# Nanobody contacts on a RelE/ParE family toxin from Flavobacterium

## The tryptophan face and the starting interface

A tryptophan near the start of the toxin chain gives this site its character: a broad aromatic surface on a strand, flanked by helices that offer both oily and acidic side chains. The target is a type II toxin-antitoxin system RelE/ParE family toxin from Flavobacterium, and the sequence used may be one domain of it. The binder is a nanobody (VHH). The structures are computed models, and every effect on binding was read from how a structure prediction model scored the interface; nothing was measured.

Target sequence: MDVFWSGNAQVNYLEVIEQIFEKWNLDIVLRFENQVKELIEKISQYNYICPSSKIVNLHRCIINEHTSLIYKLDGNIINVIDIIFNQSNHKF

Starting nanobody sequence: QVQLVETGGGLVQPGGSLRLSCTASGFSLSLLFETWYRQAPGKQRELVAVILGRRDRTNYTDSVRGRFTISRDNTKNMVYLQMNSLKPEDTAVYYCNVGLSNSWGQGTQVTVSS

The two are predicted to dock like this:
């Protein structure tokens, strides 16, 4: 399946990467990137593996204890709508 | 899909310099997180350098710190690796990668030998 990242998702992914780099180190950044890659591969294999969010047709996947990935499916496209912090005031 | 093309490798004497280039096309996320890896014969691919974020923050593996410099030109979607003071242990195929890509290019061979 093709993967598309919204502008909001791109900005927030970078914010998470930069915060991990600031607080910890490059090894943790690489681990986080691997977690995201594995999650997207699982979504490609099992399209609805993650439960629905509060918003219809959006699904929320836990990446780790701090972050989640929000996606929807459009035909053969995985649309990554957002990357969020689990403890934030988010709408999902 | 991301397409990656590495160039600039070659044969150089110890102490010499090379500049590697990477062209990434296809997926725009490449502007946020770019890396160089290398793989010597019979060894696993290892991280060499990373550049990330809009402020071009960089990091390097210890064996190349102070000798290698990663940079990029966002207007051309190009990533560079300037390699100075090259040593025989730097001999490897060098690969670039962009964030979240599972694709690899063919790489570019760097050989440091007398």
């Amino acid at each position: 399946m093709d993967v598309f990242w919204s502008g909001n998702a791109q900005v927030n992914y970078l914010e998470v990467i930069e915060q991990i780099f600031e607080k910890w180190n490059l090894d943790i950044v690489l681990r986080f990137e691997n977690q995201v890659k594995e999650l997207i591969e699982k979504i490609s294999q099992y399209n609805y593996i993650c439960p629905s969010s509060k918003i219809v047709n959006l699904h929320r996947c836990i990446i780790n204890e701090h972050t989640s990935l929000i996606y929807k499916l459009d035909g053969n496209i995985i649309n990554v709508i957002d990357i969020i912090f689990n403890q934030s005031n988010h709408k999902f | 899909q991301v397409q990656l093309v590495e160039t600039g490798g070659g044969l150089v004497q110890p102490g010499g310099s090379l500049r590697l280039s990477c062209t990434a096309s296809g997926f725009s996320l490449s502007l946020l997180f770019e890396t160089w890896y290398r793989q010597a014969p019979g060894k696993q691919r290892e991280l060499v350098a990373v550049i990330l974020g809009r402020r071009d923050r960089t990091n390097y593996t210890d064996s190349v710190r102070g000798r290698f410099t990663i940079s990029r030109d966002n207007t051309k979607n190009m990533v560079y690796l300037q390699m100075n003071s090259l040593k025989p242990e730097d001999t490897a195929v060098y690969y670039c990668n962009v964030g979240l890509s599972n694709s690899w290019g063919q790489g570019t061979q760097v050989t440091v030998s007398s």

Residues are numbered sequentially along each chain. The tryptophan is the target's W5. Around it lie the target's Y13, L14, I17, F21, L26, V29 and V36, with the acids E15, E18, E22 and E33 among them.

In the starting model, the nanobody's CDR3 residue L100 lay against the target's W5, Y13 and V36, and its backbone hydrogen-bonded to E33. From CDR1, F27 met W5, L29 met Q10, L32 met L14, and F33 met V29 and E33. From CDR2, L52 covered I17, E18 and F21, N59 touched F21, and R57 formed a salt bridge with E22. V50 and the framework residue L47 both rested on L26.

Each round below tested a few swaps together on the running best.

## CDR1 and the CDR3 leucine

Round 1 combined F to L at position 33, R to Y at position 54 and S to G at position 101. The variant ranked worse, and the starting design remained the running best. F33 had met the target's V29 and E33, R54 had only grazed L14 and E18, and the backbone of S101 had hydrogen-bonded to K37. The model found no placement it trusted for the variant. Losing a positive charge near E18 may have contributed.

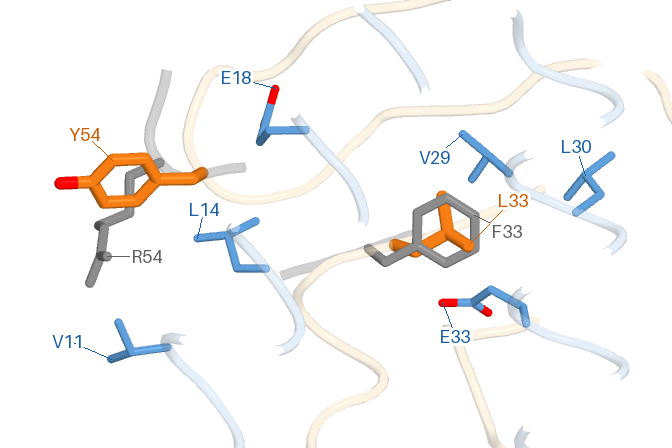
F to L at position 33 and R to Y at position 54 near the target's L14, E18, V29 and E33, with the old side chains gray, the new ones orange and the target's residues blue. Here and below, any dashes link polar atoms that lie close in one sampled model; the discussion ignores those that don't recur across predictions.

Round 2 paired F to L at position 33 with G to H at position 53 and L to N at position 100. Predicted binding was weaker, so nothing was carried forward. L100 had been the binder's contact with the target's W5, Y13 and V36. Polar asparagine probably suits those largely nonpolar surfaces less well, though the variant had no reliable pose in which to check this.

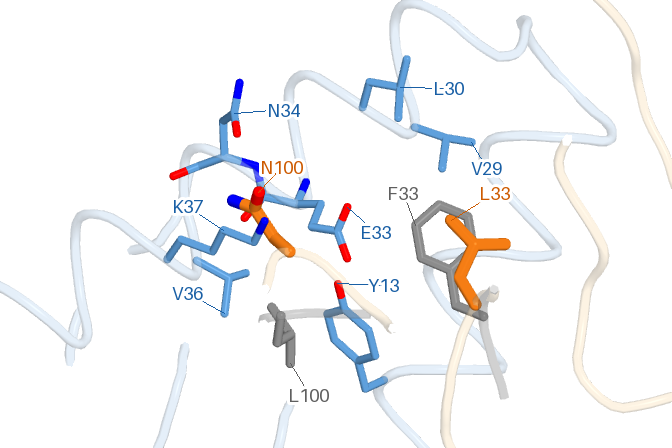
L to N at position 100 and F to L at position 33, laid onto the earlier design's pose, near the target's Y13, V29, E33 and V36.

Round 3 brought L to D at position 32, R to Y at position 54 and L to V at position 100. By the model, this version was less likely to bind, and the running best stood. L32 had packed against the target's L14, a poor partner for the charged aspartate, which is a likely part of the problem. The new contacts could not be read with confidence.

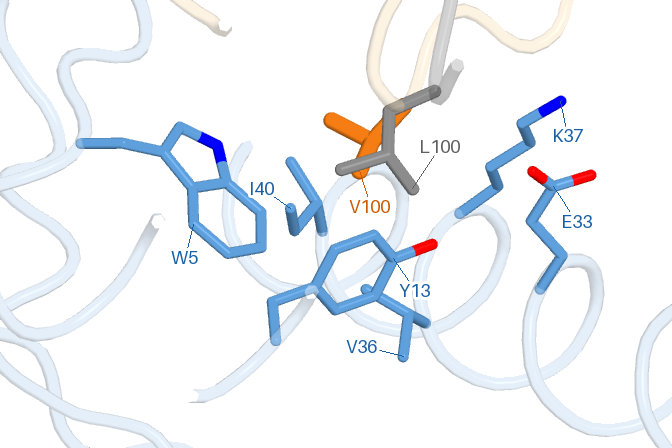
L to V at position 100 near the target's W5, Y13, E33 and V36.

## CDR2 over the helices

Round 4 changed L to S at position 29, L to Q at position 52 and G to A at position 53. It was predicted to bind far more weakly and was dropped. L52 had covered the target's I17, E18 and F21, while L29 had rested on Q10. Putting polar glutamine in place of leucine beside I17 and F21 is a plausible cost, but the three swaps were not separated and no dependable pose emerged.

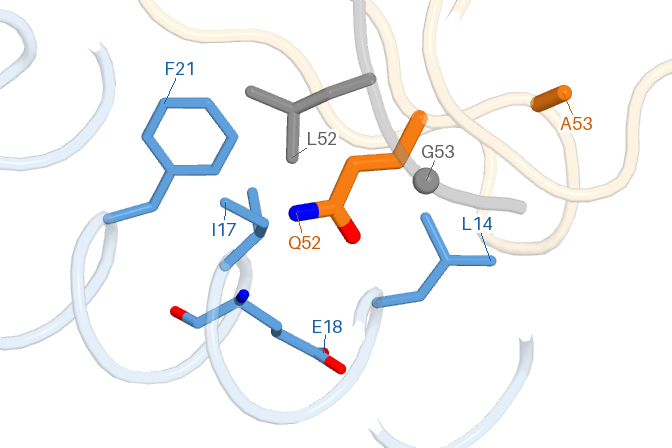
L to Q at position 52 and G to A at position 53 near the target's L14, I17, E18 and F21.

## The CDR3 tip beside E33

Round 5 introduced L to Y at position 29, G to Y at position 99 and L to H at position 100. The trio ranked worse, leaving the running best in place. G99 had made only slight contact with the target's E33, whereas L100 sat against W5, Y13 and V36. Histidine is more polar than leucine, which may have weakened that nonpolar contact; the model did not settle on a pose that would show it.

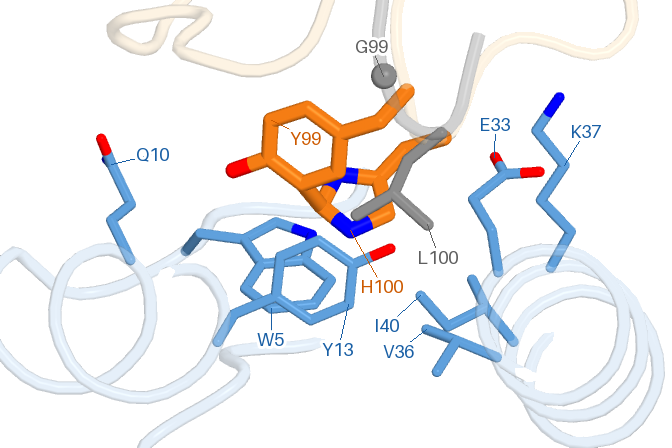
L to H at position 100 and G to Y at position 99 near the target's W5, Y13, E33 and V36.

Round 6 tried S to G at position 28, N to L at position 59 and L to S at position 100. The model predicted weaker binding, and the swaps were not kept. Serine is both smaller and more polar than leucine, so it probably filled the space by the target's W5 and Y13 poorly. N59 had packed on the target's F21, but what leucine did there is unknown, since the variant's pose was uncertain.

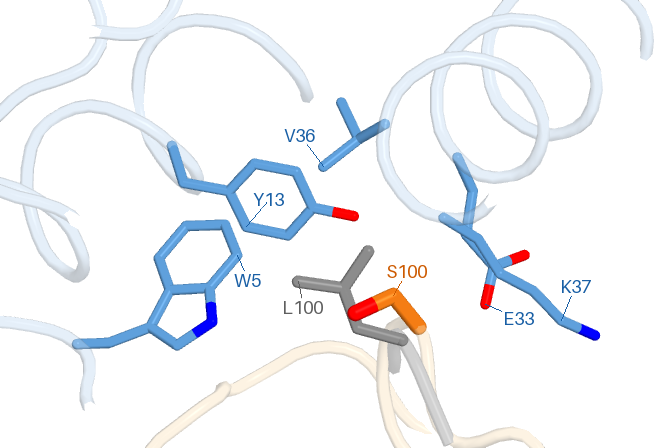
L to S at position 100 near the target's W5, Y13, E33 and V36.

Round 7 joined S to M at position 28, F to D at position 33 and G to A at position 99. It came out less likely to bind, by the model, and the starting design held its place. F33 had touched the target's V29 and E33. An aspartate there would bring a negative charge towards the acidic E33, so repulsion is a reasonable inference, even without a trustworthy pose.

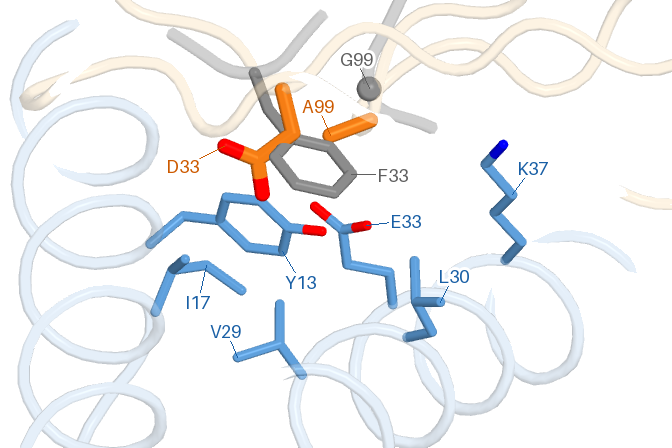
F to D at position 33 and G to A at position 99 near the target's V29, L30, E33 and K37.

Round 8 made L to I at position 31, F to L at position 33 and G to Q at position 99. Predicted binding was about level, and the running best was retained. This time the pose was clear. L33 moved its contact from the target's V29 and E33 to L30, Q99 reached L14, and L52 gained L26, while L100 lost V36. Position 31 had no steady target contact before or after. These exchanges may roughly have offset one another.

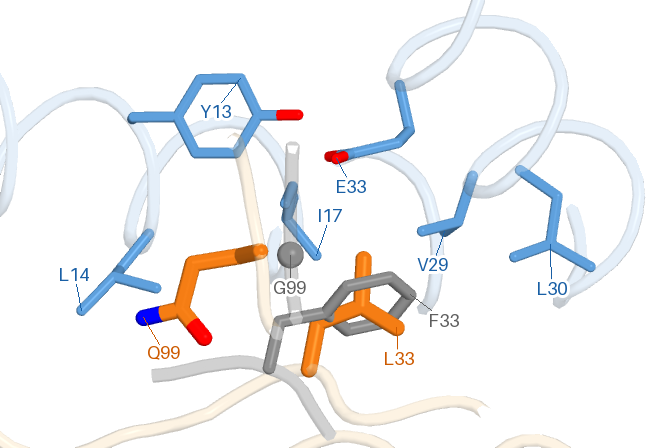
F to L at position 33 and G to Q at position 99 near the target's L14, V29, L30 and E33.

Round 9 tested L to Q at position 32, F to N at position 33 and G to Y at position 99. The result ranked worse and was set aside. Two nonpolar CDR1 side chains, which had faced the target's L14 and V29, became polar together. That mismatch may explain some of the loss, though the tyrosine came with it and the model offered no firm placement.

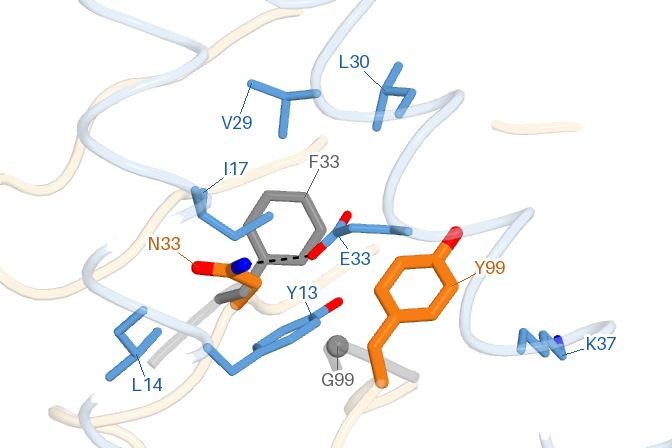
F to N at position 33 and G to Y at position 99 near the target's L14, V29, L30 and E33.

## CDR1 around Q10 and L14

Round 10 combined S to I at position 30, F to L at position 33 and L to I at position 52. The model saw little difference in binding, so the running best did not change. I30 gained packing on the target's Q10. L33 kept E33 but gave up V29, while I52 kept I17 and F21 and exchanged E18 for V29. All three replacements were nonpolar, which fits the modest effect.

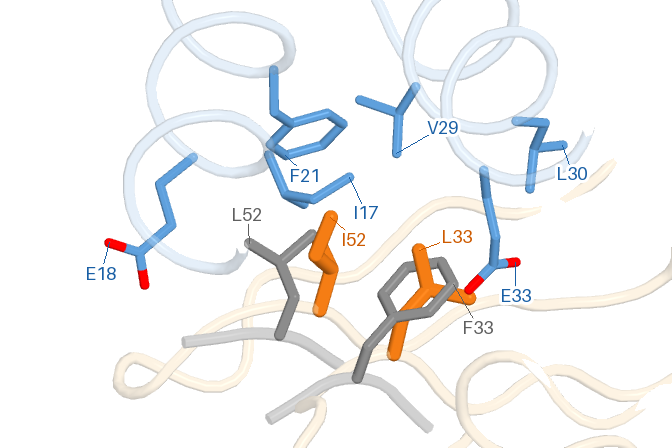
L to I at position 52 and F to L at position 33 near the target's I17, F21, V29 and E33.

Round 11 carried L to A at position 32, R to N at position 55 and G to S at position 99. It was predicted to bind far more tightly and became the new running best. A32 only grazed the target's L14, where L32 had packed, but S99 now hydrogen-bonded to E33. The binder's F33 also gained L30, R54 gained L14, and L100 packed on E33. The smaller alanine may have let the neighboring loops settle closer; no single swap can claim the gain.

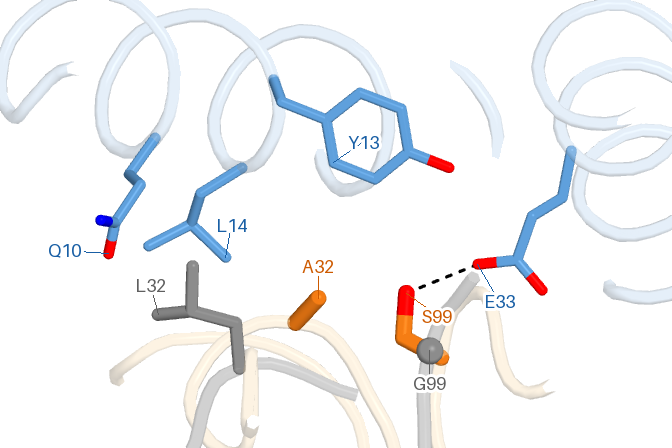
L to A at position 32 and G to S at position 99 near the target's Q10, Y13, L14 and E33.

Round 12 built on that design with S to T at position 28, S to I at position 30 and L to I at position 52. Predicted binding was stronger, and all three swaps were carried forward. T28 now packed on the target's W5, and I30 on W5, Q10 and Y13, where the serines had made no steady contact. I52 held F21 and V29 but left I17 and E18. The added nonpolar surface beside W5 probably helped, although the S99 hydrogen bond to E33 was lost.

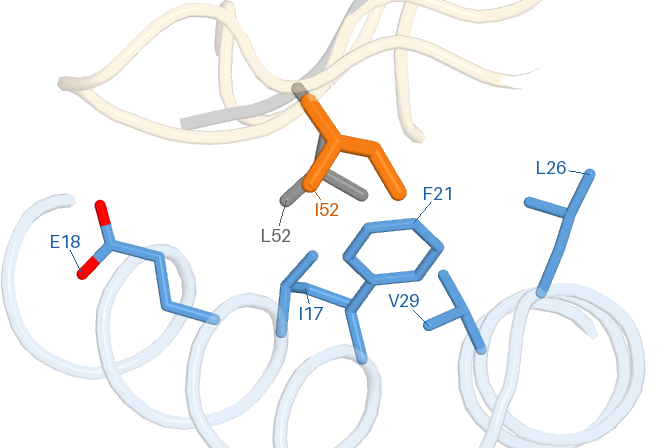
L to I at position 52 near the target's I17, E18, F21 and V29.

## The CDR3 tip and its CDR1 neighbors

Round 13 placed G to Y at position 53, S to R at position 99 and L to I at position 100 on the new running best. The variant ranked far worse and was discarded. Arginine's charge should, on its face, suit the target's E33, so charge does not account for the result. With no confident pose, the contacts leave the drop unexplained.

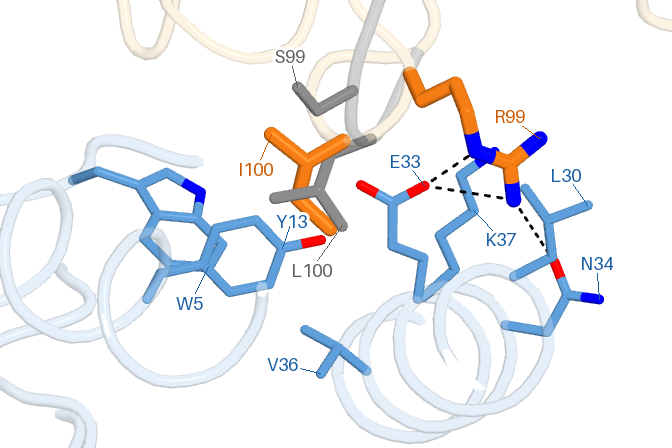
L to I at position 100 and S to R at position 99 near the target's W5, Y13, E33 and V36.

Round 14 swapped F to Y at position 27, A to W at position 32 and R to A at position 57. It was less likely to bind, by the model, and the running best stayed. W32 reached the target's W5 and Q10 and kept Y13 and L14, but lost I17, and the binder's I30 lost Q10. Y27 traded F4 for D2, while A57 still touched F21. The bulky tryptophan may have crowded I30.

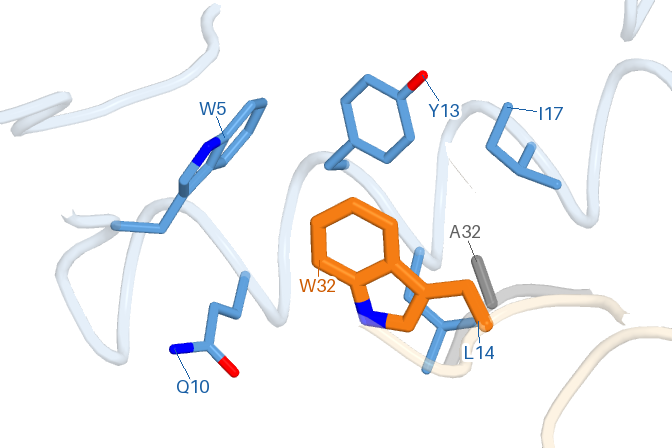
A to W at position 32 near the target's W5, Q10, Y13, L14 and I17.

Round 15 included L to I at position 31, A to L at position 32 and S to Q at position 99. Predicted binding was much weaker, and none of it was kept. L32 held the target's L14 but not Y13 or I17. Q99 found Y13 and L29 gained W5 and Q10, yet I30 lost both W5 and Q10, and F27 lost F4. The larger side chain at position 32 may have pushed its neighbors aside.

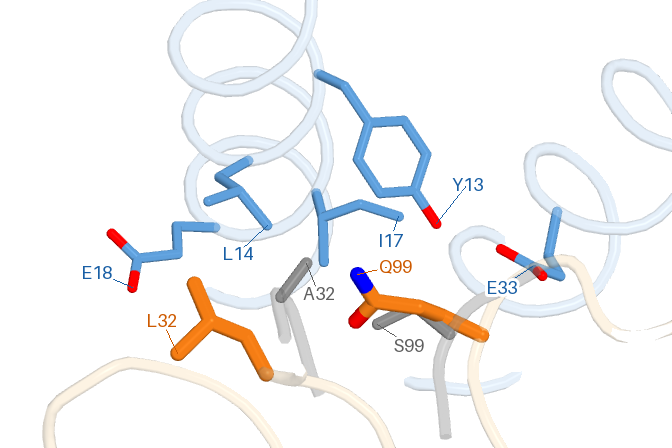
A to L at position 32 and S to Q at position 99 near the target's Y13, L14, I17 and E33.

Round 16 set R to K at position 57, S to H at position 99 and L to F at position 100. It ranked far worse, and the running best was unchanged. On paper much looked favorable: K57 formed a salt bridge with the target's E22, and F100 kept the old leucine contacts while adding K37. Against that, F27 lost F4, A32 lost L14, and the S101 backbone bond to K37 disappeared. These losses hardly seem enough to explain so large a fall.

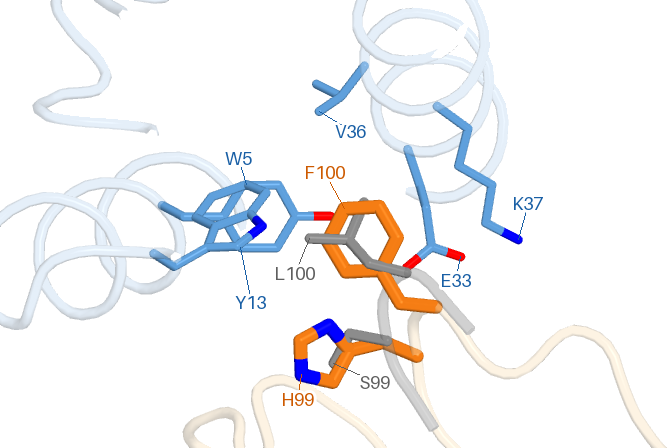
L to F at position 100 and S to H at position 99 near the target's W5, Y13, E33 and K37.

## CDR1 position 33 and the F21 patch

Round 17 used A to P at position 32, F to L at position 33 and S to N at position 99. The model predicted far weaker binding, so the design was rejected. P32 kept the target's Y13 and L14 but lost I17, and L33 kept only E33. I30 gained a backbone hydrogen bond to Q10 while losing W5. Proline's rigidity may have disturbed CDR1.

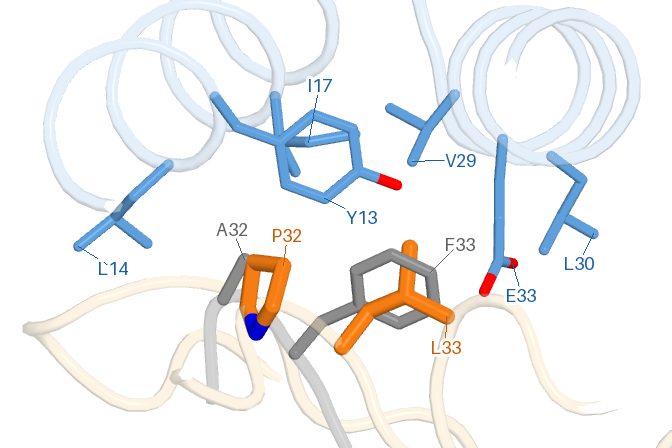
F to L at position 33 and A to P at position 32 near the target's Y13, L14, I17 and E33.

Round 18 contained F to L at position 33, E to M at position 34 and N to V at position 59. It ranked better and became the running best. V59 packed on the target's F21 and L26, which N59 had barely met; a nonpolar side chain probably suits that patch. L33 again kept only E33, and M34, like E34, had no steady target contact. S99 regained its hydrogen bond to E33, F27 added V3, and the L100 backbone bond to E33 was lost.

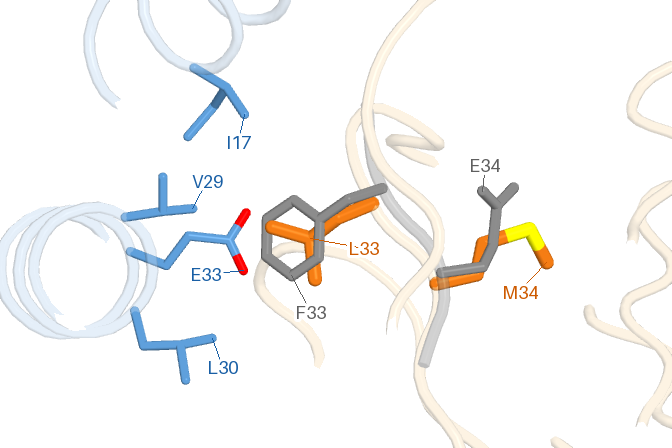
F to L at position 33 and E to M at position 34 near the target's I17, V29, L30 and E33.

Round 19 took F to Y at position 27, I to F at position 30 and I to N at position 52. Predicted to bind far more weakly, it was not carried forward. Y27 lost the target's D2, V3 and F4. F30 gave up W5 for L14, and N52 exchanged packing on F21 for a hydrogen bond to E18. Polar asparagine is probably a poor match for F21, though the swaps cannot be judged separately.

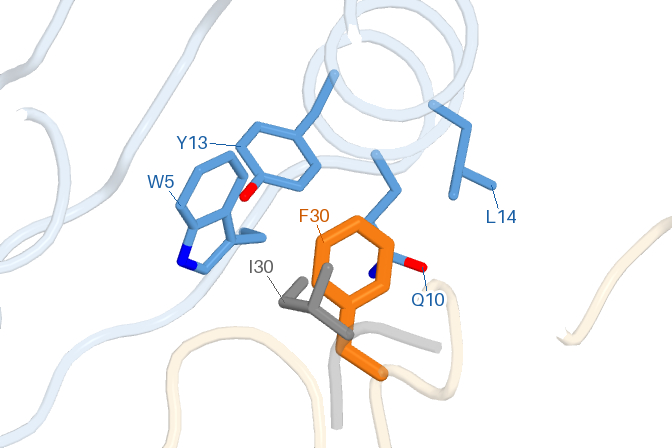
I to F at position 30 near the target's W5, Q10, Y13 and L14.

## The final interface and what this target wants

The design from round 18 was the overall best, and its predicted binding was far stronger than that of the starting nanobody.

Final nanobody sequence: QVQLVETGGGLVQPGGSLRLSCTASGFTLILALMTWYRQAPGKQRELVAVIIGRNDRTVYTDSVRGRFTISRDNTKNMVYLQMNSLKPEDTAVYYCNVSLSNSWGQGTQVTVSS

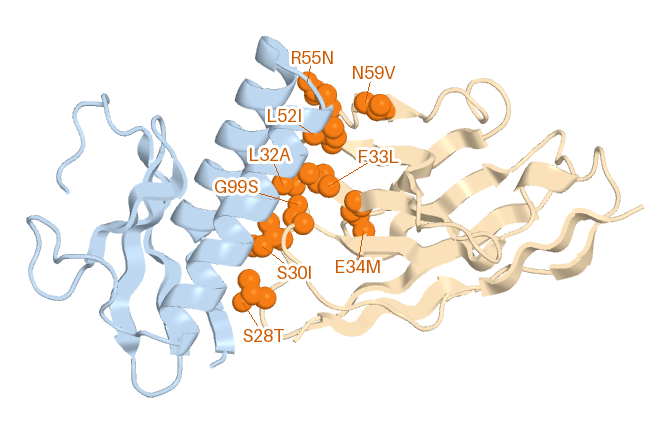
The whole final complex, with the target in pale blue, the binder in pale orange and the side chains that differ from the start as orange spheres.

Whether it binds in reality is unknown. What follows is what the predictions favor, and since swaps always came in groups, each lesson is tentative.

The center of the interface is the nonpolar surface around the target's W5 and Y13. The predictions favor leucine at binder position 100: every replacement tried, whether polar, branched or aromatic, came in a losing group. Isoleucine at position 30 and threonine at position 28 complete the cover over W5. Phenylalanine at position 27 lies by D2, V3 and F4, and both groups that made it tyrosine lost ground.

Near the target's L14 and I17, small alanine at position 32 is favored. Larger, rigid, polar or charged choices there all belonged to weaker variants. Position 33 accepts leucine in some settings, while aspartate and asparagine appeared only in losing groups.

Over F21 and L26, CDR2 does best with nonpolar side chains: isoleucine at position 52 and valine at position 59. Polar swaps at position 52 should be avoided.

The acidic rim favors arginine at position 54, near E15 and E18, and at position 57, near E22. Yet charge is not sufficient, as the lysine at position 57 showed. Beside E33, serine at position 99 is the safest choice, able to hydrogen-bond without adding bulk.